Scientist: The target is a bacterial toxin: MRIRLSAAARRDLSGIWSYSAEKWDRAQADRYIRVIADGFDRLAAGTAKSRSADDIRRGYFKLVVGSHVVFYRKGASDVIEVVRILHQQMDFDRHL

The starting antibody Fv, with heavy (HC) and light (LC) chains each numbered sequentially, is: VH: EVQLVQSGAEVKKPGASVKVSCKASGYTLTSSFTYWVRQAPGQGLEWIGEIYAKAGQTNFNEKFKSRATLTVDTSTSTAYLELSSLRSEDTAVYYCARPKKFSYWGQGTLVTVSS VL: DIQMTQSPSSLSASVGDRVTITCKASQNIFDFLAWFQQKPGKAPKGLIYSARTLFSGVPSRFSGSGSGTDFTLTISSLQPEDFATYYCQQFTMYTNTFGQGTKVEIK

This is the structural model for those sequences.
Amino acid sequence: MRIRLSAAARRDLSGIWSYSAEKWDRAQADRYIRVIADGFDRLAAGTAKSRSADDIRRGYFKLVVGSHVVFYRKGASDVIEVVRILHQQMDFDRHL
Amino acid sequence: EVQLVQSGAEVKKPGASVKVSCKASGYTLTSSFTYWVRQAPGQGLEWIGEIYAKAGQTNFNEKFKSRATLTVDTSTSTAYLELSSLRSEDTAVYYCARPKKFSYWGQGTLVTVSS
Amino acid sequence: DIQMTQSPSSLSASVGDRVTITCKASQNIFDFLAWFQQKPGKAPKGLIYSARTLFSGVPSRFSGSGSGTDFTLTISSLQPEDFATYYCQQFTMYTNTFGQGTKVEIK
Repeated sequence: MRIRLSAAARRDLSGIWSYSAEKWDRAQADRYIRVIADGFDRLAAGTAKSRSADDIRRGYFKLVVGSHVVFYRKGASDVIEVVRILHQQMDFDRHL
Repeated sequence: EVQLVQSGAEVKKPGASVKVSCKASGYTLTSSFTYWVRQAPGQGLEWIGEIYAKAGQTNFNEKFKSRATLTVDTSTSTAYLELSSLRSEDTAVYYCARPKKFSYWGQGTLVTVSS
Repeated sequence: DIQMTQSPSSLSASVGDRVTITCKASQNIFDFLAWFQQKPGKAPKGLIYSARTLFSGVPSRFSGSGSGTDFTLTISSLQPEDFATYYCQQFTMYTNTFGQGTKVEIK
């Protein structure tokens, strides 16, 4: 399967990087982004321990990665669309 | 040269509020995190929360979330911690800090809460 | 929340000894751990961040190791100025937690 990021998910990822880089340094930010990217690799390989998120949005799935939740949908032709990457403590209804 | 200079010691009664200041020099306060830590007499370090003023972003230790307010005044390059509904167990030295790889700390502000 | 547990709570050692302090996280914090030194009456001083990277100006006798949940601070040859309390801190996204501290006393 192949991973595609929505525009919103790309902005989420950029915001996560910026937070980490401003708090400590760019090297630490890069390492945390790699944690999230490893989650994408597990989704693509079909080895991720993900769950349905139908209770929040019908047809959505979620994967917990670090302190974040990756929300995604399964598209045609073995494409996984990552819709949002939200912090675990966010109100997901408000941000999806 | 980076410096964090805090306001002087405070004595407060239970139920009052305190506002501790942290004046930053040698860097742009709004483009860095400022976090607040306290230490009760003879005790360890306890994280209160953090502020990143450029994004209007704050995060708190759950213990303090309902009583603590963090702000930044960009015109004076000063960060503030306000802690309300003070109790005797809030007696501590309060530190501001910049968590960048050159970990910079203020000198500490003693807040004493007593009847 | 992520809890940080240090061991031991205190120790006594002689100048020249190798000192080891451990810190255990209640969940995976990857390498997002810092070590701080605090002398009585003083603000804390950063020693190590990202589990093993020395802060600027920290002597090379200090080192850090570990990842995930188990971390170690080592002082390879204890000096008189190393008498202090040491704290670990996790700094994963949006939360920070200190360990309870380890007091190092010189015999």

Colleague: All structures and outcomes here are computed predictions, not measurements.

Scientist: What would you expect from LC Thr92Phe + Asn96Phe?

Colleague: Stronger predicted binding, so this becomes the baseline. In CDR-L3, Thr92 only grazes target Ser67, whereas Phe92 lies against target Tyr32, Val35 and Gly66. Position 96 trades a hydrogen bond to target Lys23 for packing against it. Added nonpolar contact probably helps, but neither swap can take sole credit.

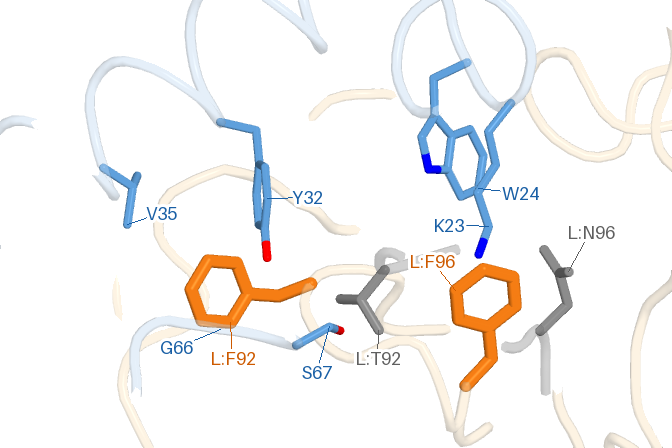
LC Thr92Phe + Asn96Phe near target Lys23, Tyr32, Val35 and Gly66, with old side chains gray, new ones orange and target residues blue. These views use one predicted model apiece and draw its polar contacts as dashes; the text counts only contacts that most of the models share.

Scientist: Would HC Glu50Ile be worth keeping?

Colleague: No, predicted binding declines sharply. Glu50 in CDR-H2 hydrogen-bonds to target Tyr19 and forms a salt bridge with target Lys23. Isoleucine can do neither, and the candidate cannot be placed reliably on the target, suggesting that the carboxylate is an anchor.

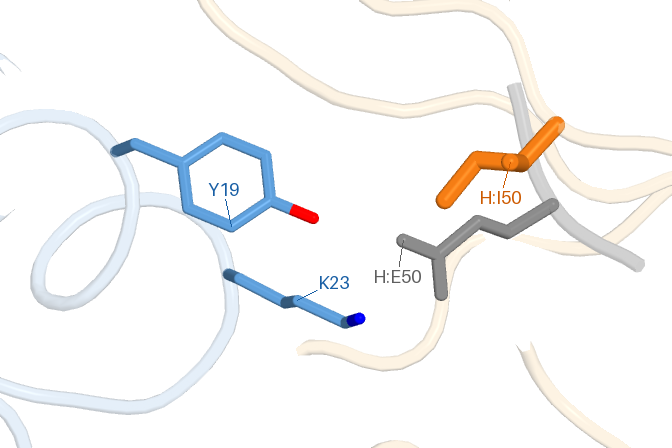
HC Glu50Ile with target Tyr19 and Lys23.

Scientist: Does LC Tyr94Pro weaken or strengthen binding?

Colleague: Neither; the prediction is steady, and the baseline stays. This CDR-L3 position still rests on target Ser67 but loses its backbone hydrogen bond there and its contact with target His87. New hydrogen bonds to those residues, from LC Phe92's backbone and HC Asn59 respectively, may compensate.

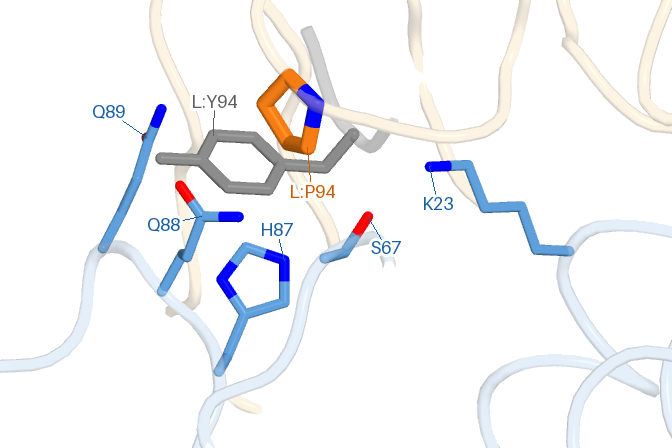
LC Tyr94Pro with target Ser67 and His87.

Scientist: Would LC Phe92Met be a step backward?

Colleague: Yes, modelled binding worsens. Methionine keeps the contact with target Gly66 but loses target Tyr32 and Val35. A broad, rigid ring seems to span this patch better than a flexible chain.

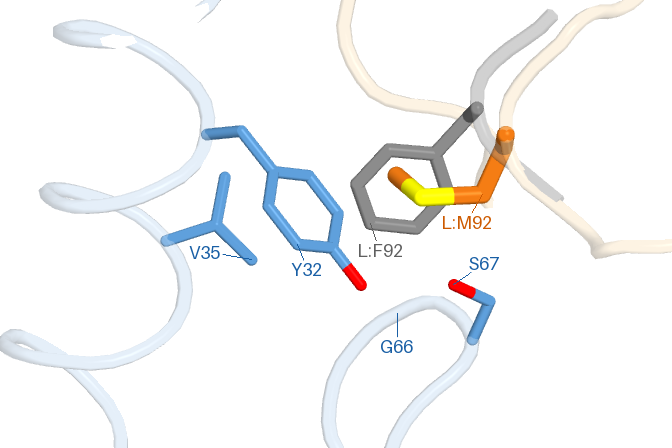
LC Phe92Met with target Tyr32, Val35 and Gly66.

Scientist: Should LC Tyr94Phe bind worse than the baseline?

Colleague: No, it is predicted to bind better, and we carry it forward. The residue leaves target Ser67 and His87 to settle among target Tyr19, Ser20, Lys23, Trp24, Tyr32 and His68, with a backbone hydrogen bond to Lys23. Shedding the hydroxyl may make the ring easier to bury among those aromatics.

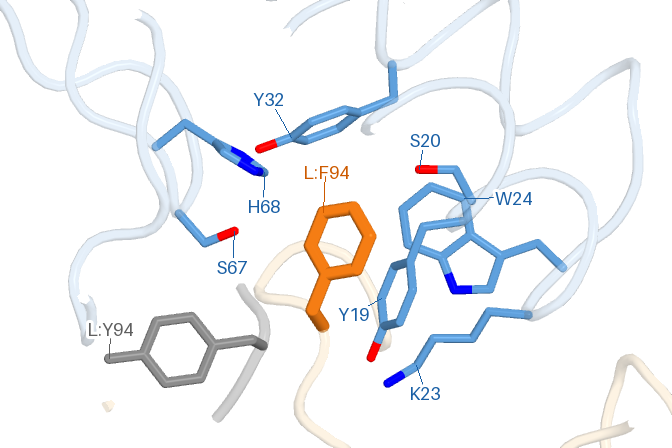
LC Tyr94Phe with target Tyr19, Lys23, Trp24, Tyr32 and His68.

Scientist: Does HC Ser32Gly improve recognition of the target?

Colleague: No, predicted recognition is essentially unaffected, so serine stays. Ser32 in CDR-H1 has no consistent contact in this baseline, and glycine only brushes target Glu22. There seems little for this side chain to do.

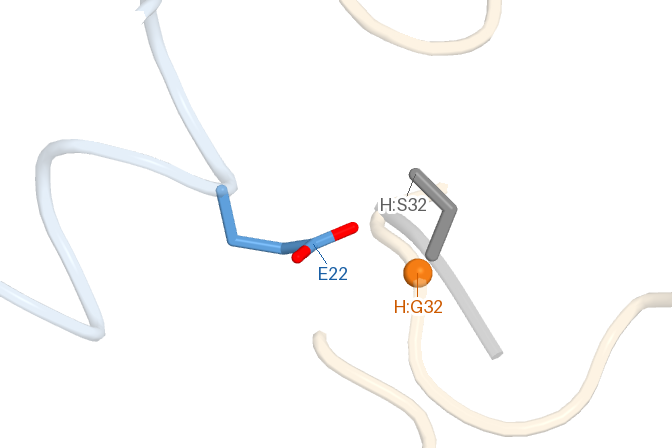
HC Ser32Gly with target Glu22.

Scientist: What would you expect from LC Phe91Gln?

Colleague: Weaker binding, by the prediction. Phe91 in CDR-L3 packs against target Trp24 and Gln28, while glutamine hardly reaches either. LC Phe94 also loses some packing, and new hydrogen bonds from the HC apparently do not make up the difference.

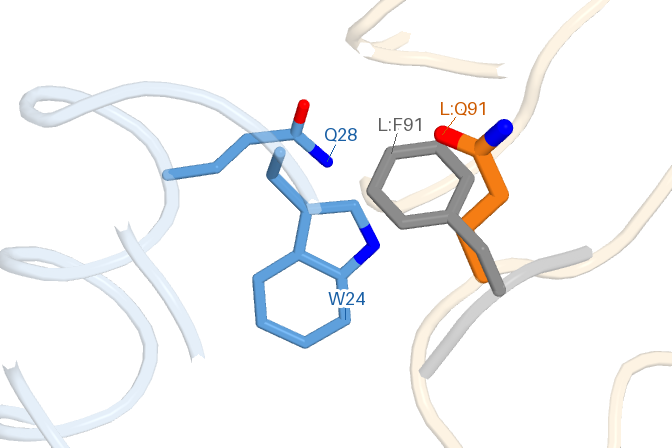
LC Phe91Gln with target Trp24 and Gln28.

Scientist: Is HC Gln57Leu worth adopting?

Colleague: No, computed binding falls a long way. Leucine at this CDR-H2 position makes more contact with target Tyr19 than glutamine does, so the local contacts do not explain it. The cost may lie elsewhere: HC Lys101 loses its salt bridge to target Asp25, and HC Tyr35 its hydrogen bond to target Lys23's backbone.

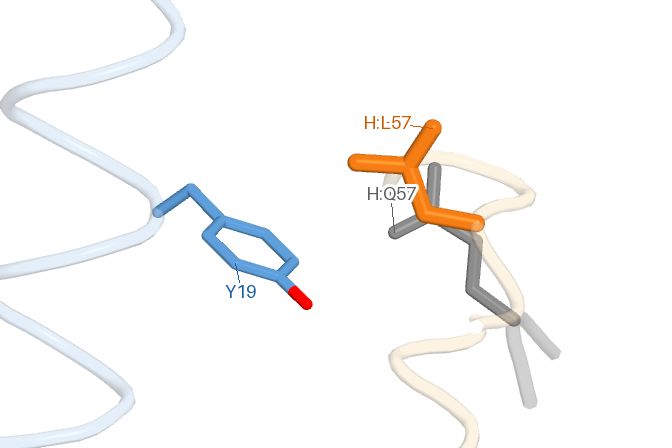
HC Gln57Leu with target Tyr19.

Scientist: Does HC Pro99Gly + LC Phe91Gln + LC Met93Gln weaken or strengthen binding?

Colleague: It strengthens predicted binding, and all three enter the baseline. In CDR-H3, Pro99 has no stable contact, and glycine just brushes target Lys23. LC Gln91 now packs against target Trp24, though without phenylalanine's contact to target Gln28. LC Met93 rests on target loop residues Gly66 and Ser67, whereas Gln93 both touches Gly66 and hydrogen-bonds to its backbone. Since Phe91Gln alone is unfavorable, its companions probably offset or accommodate it, but their contributions cannot be separated.

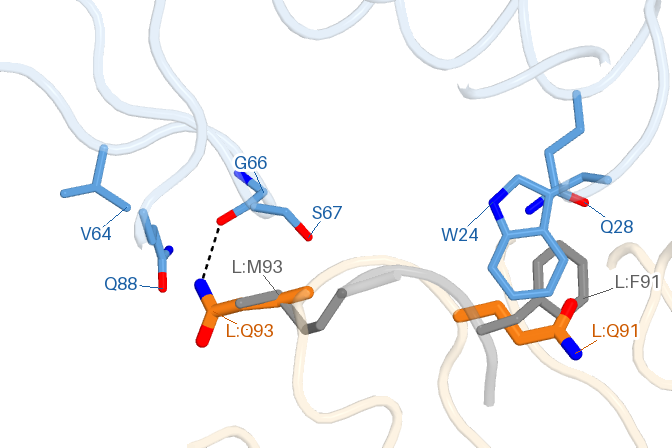
LC Met93Gln and Phe91Gln with target Trp24, Gln28, Gly66 and Ser67.

Scientist: Would HC Phe33Tyr + LC Asp31Gly be a step backward?

Colleague: Yes, a large one in the prediction. Phe33 in CDR-H1 covers target Tyr19, Glu22 and Lys23, but tyrosine retains only Lys23. In CDR-L1, glycine gives up Asp31's packing and salt bridge with target Arg31. Either loss could be responsible.

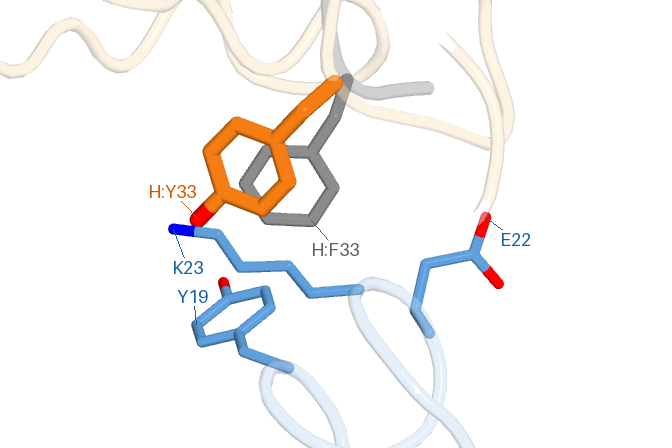
HC Phe33Tyr with target Tyr19, Glu22 and Lys23.

Scientist: Should LC Phe32Leu bind worse than the baseline?

Colleague: Yes, it is expected to be far worse. Phe32 in CDR-L1 lies across target helix residues Gln28, Arg31, Tyr32 and Val35, and leucine reaches only Gln28. Being hydrophobic is apparently not enough; covering successive helical turns seems to take the ring's breadth.

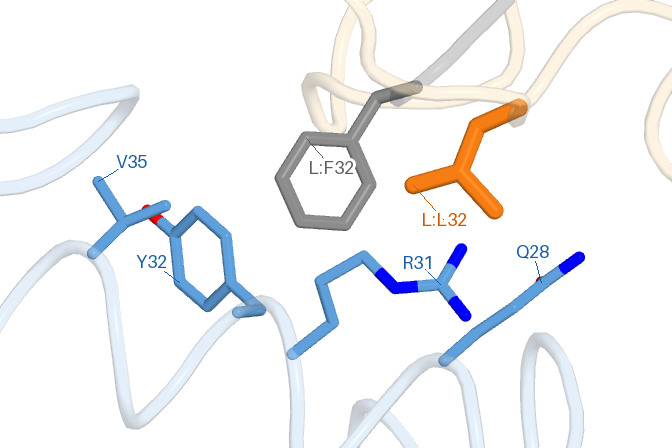
LC Phe32Leu with target Gln28, Arg31, Tyr32 and Val35.

Scientist: Does HC Phe33Ile + LC Phe30Leu improve recognition?

Colleague: No, predicted recognition worsens greatly. HC Ile33 keeps the same target partners, Tyr19, Glu22 and Lys23, while LC Leu30 in CDR-L1 largely withdraws from target Val35. LC Phe32 loses Val35 too, and HC Lys100 and Phe102 lose target Trp24. Smaller side chains may loosen the fit, but neither swap can be singled out.

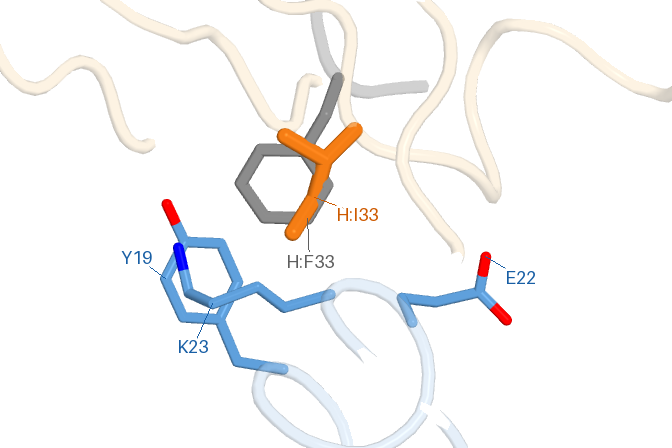
HC Phe33Ile with target Tyr19, Glu22 and Lys23.

Scientist: What would you expect from HC Tyr35Leu?

Colleague: Much weaker predicted binding. Tyr35 in CDR-H1 packs against target Lys23, which the shorter leucine scarcely reaches, and HC Tyr52 loses its packing on target Tyr19. The ring probably supports both the lysine's long side chain and the surrounding fit.

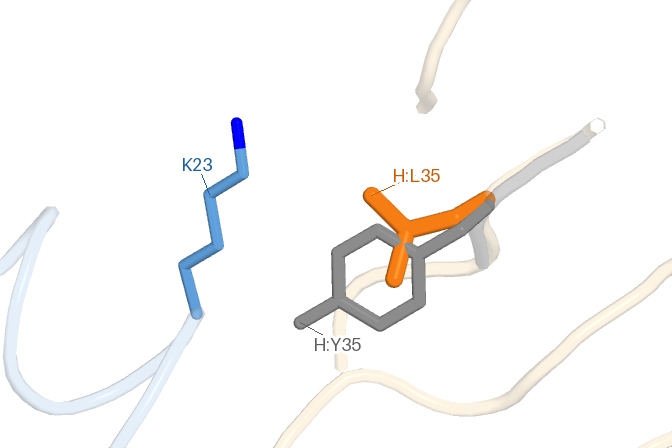
HC Tyr35Leu with target Lys23, the old binder overlaid on the new pose.

Scientist: Would HC Tyr52Leu + Lys100Tyr be worth keeping?

Colleague: No, modelled binding drops steeply. Tyr52 in CDR-H2 sits against target Tyr19 and Glu22. Lys100 in CDR-H3 hydrogen-bonds to target Ala21's backbone and contacts target Glu22 and Trp24. The candidate has no trustworthy pose, so we cannot tell whether losing one ring or adding the other matters more.

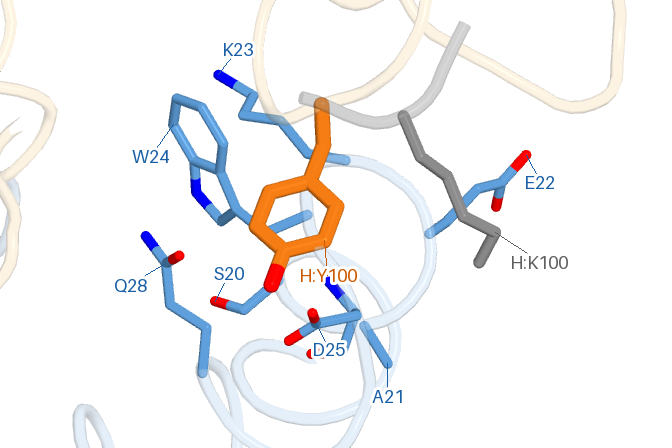
HC Lys100Tyr with target Ala21, Glu22 and Trp24, the variant overlaid on the earlier design's pose.

Scientist: Does HC Phe102Leu weaken or strengthen binding?

Colleague: Neither, according to the prediction, and phenylalanine stays. Both residues pack against target Trp24, so this CDR-H3 position seems content with a nonpolar side chain, aromatic or not.

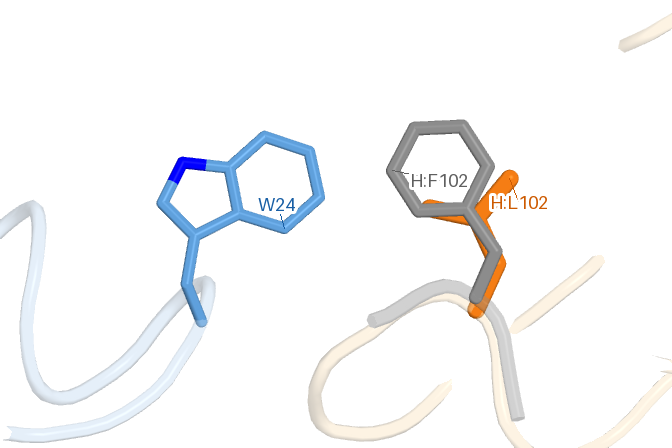
HC Phe102Leu with target Trp24.

Scientist: Would HC Lys100Asn be a step backward?

Colleague: No, the prediction is more like standing still, so we keep lysine. Asparagine loses the contacts with target Ala21 and Glu22, but keeps target Trp24 and hydrogen-bonds to its backbone. HC Lys54 also gains a salt bridge to Glu22. A positive charge at position 100 looks dispensable.

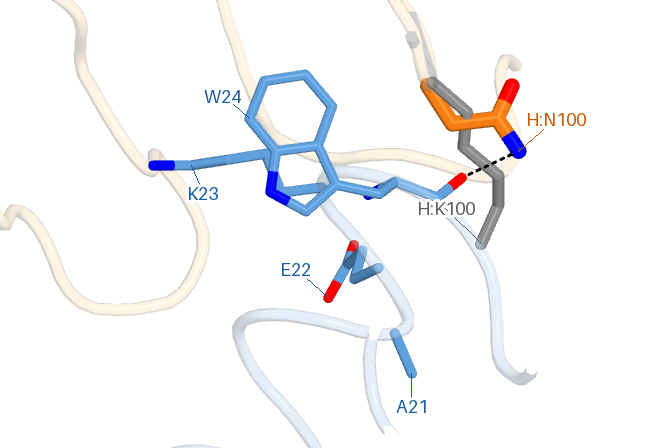
HC Lys100Asn with target Ala21, Glu22 and Trp24.

Scientist: Should LC Tyr49Lys + Gln93Asn bind worse than the baseline?

Colleague: Yes, far worse in the prediction. Framework residue Tyr49 lightly touches target Asp25, and lysine makes no lasting contact despite its complementary charge. Asn93, one carbon shorter than glutamine, loses the packing and hydrogen bond with target Gly66 and only skims target Ser67. Lost reach is a plausible cause, though the framework swap may contribute.

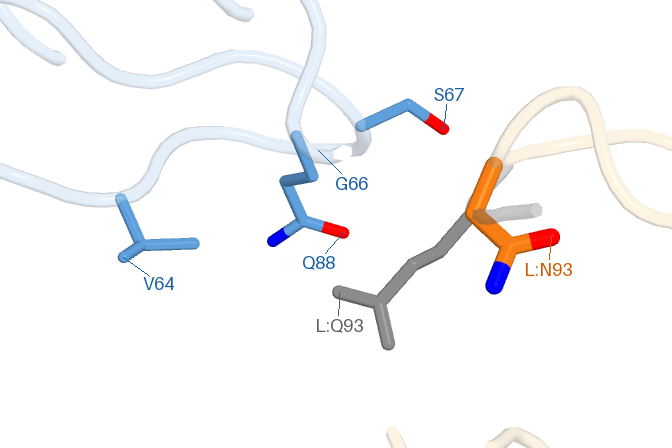
LC Gln93Asn with target Gly66 and Ser67.

Scientist: Which design is best overall?

Colleague: The one carrying HC Pro99Gly and LC Phe91Gln + Thr92Phe + Met93Gln + Tyr94Phe + Asn96Phe. It has a confidently modelled interface and is predicted to bind far better than the start.

Its sequence is: VH: EVQLVQSGAEVKKPGASVKVSCKASGYTLTSSFTYWVRQAPGQGLEWIGEIYAKAGQTNFNEKFKSRATLTVDTSTSTAYLELSSLRSEDTAVYYCARGKKFSYWGQGTLVTVSS VL: DIQMTQSPSSLSASVGDRVTITCKASQNIFDFLAWFQQKPGKAPKGLIYSARTLFSGVPSRFSGSGSGTDFTLTISSLQPEDFATYYCQQQFQFTFTFGQGTKVEIK

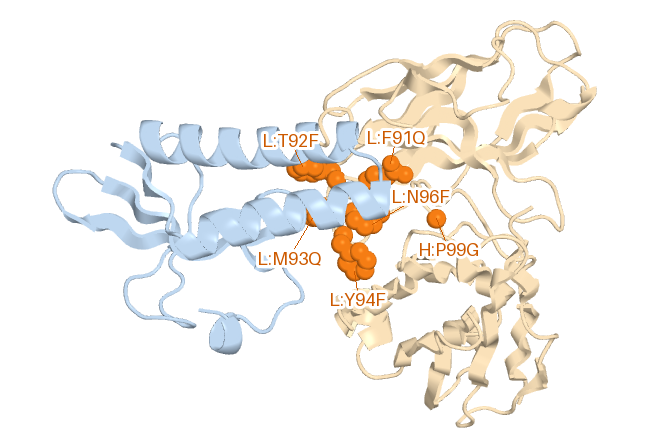
The whole final complex, target pale blue and binder pale orange, with side chains that differ from the start as orange spheres.

Scientist: What does this target want from a binder?

Colleague: Around target Tyr19, Glu22 and Lys23, the predictions favor a carboxylate at HC 50 and a tyrosine at HC 35, with HC Phe33 and Tyr52 packing alongside. The target's Gln28-to-Val35 helical face favors broad rings at LC 32 and 92, with LC Asp31 pairing with target Arg31. Target Trp24 is surrounded by CDR-H3 and LC Gln91 and Phe96, and HC Lys101 pairs with target Asp25.

At LC 93, glutamine reaches target Gly66's backbone. Phenylalanine is favored over tyrosine at LC 94, although in the final model it sits by target Ser67 and Gln89, so its placement is uncertain. The evidence for HC 33 and 52 and LC 31, 93 and 96 comes only from combined swaps.

HC 32, 100 and 102 tolerate the single swaps tried. The predictions argue against removing the HC 50 carboxylate, putting leucine at HC 57, adopting LC Gln91 alone, or replacing the rings at HC 35, LC 32 and LC 92 with aliphatic side chains.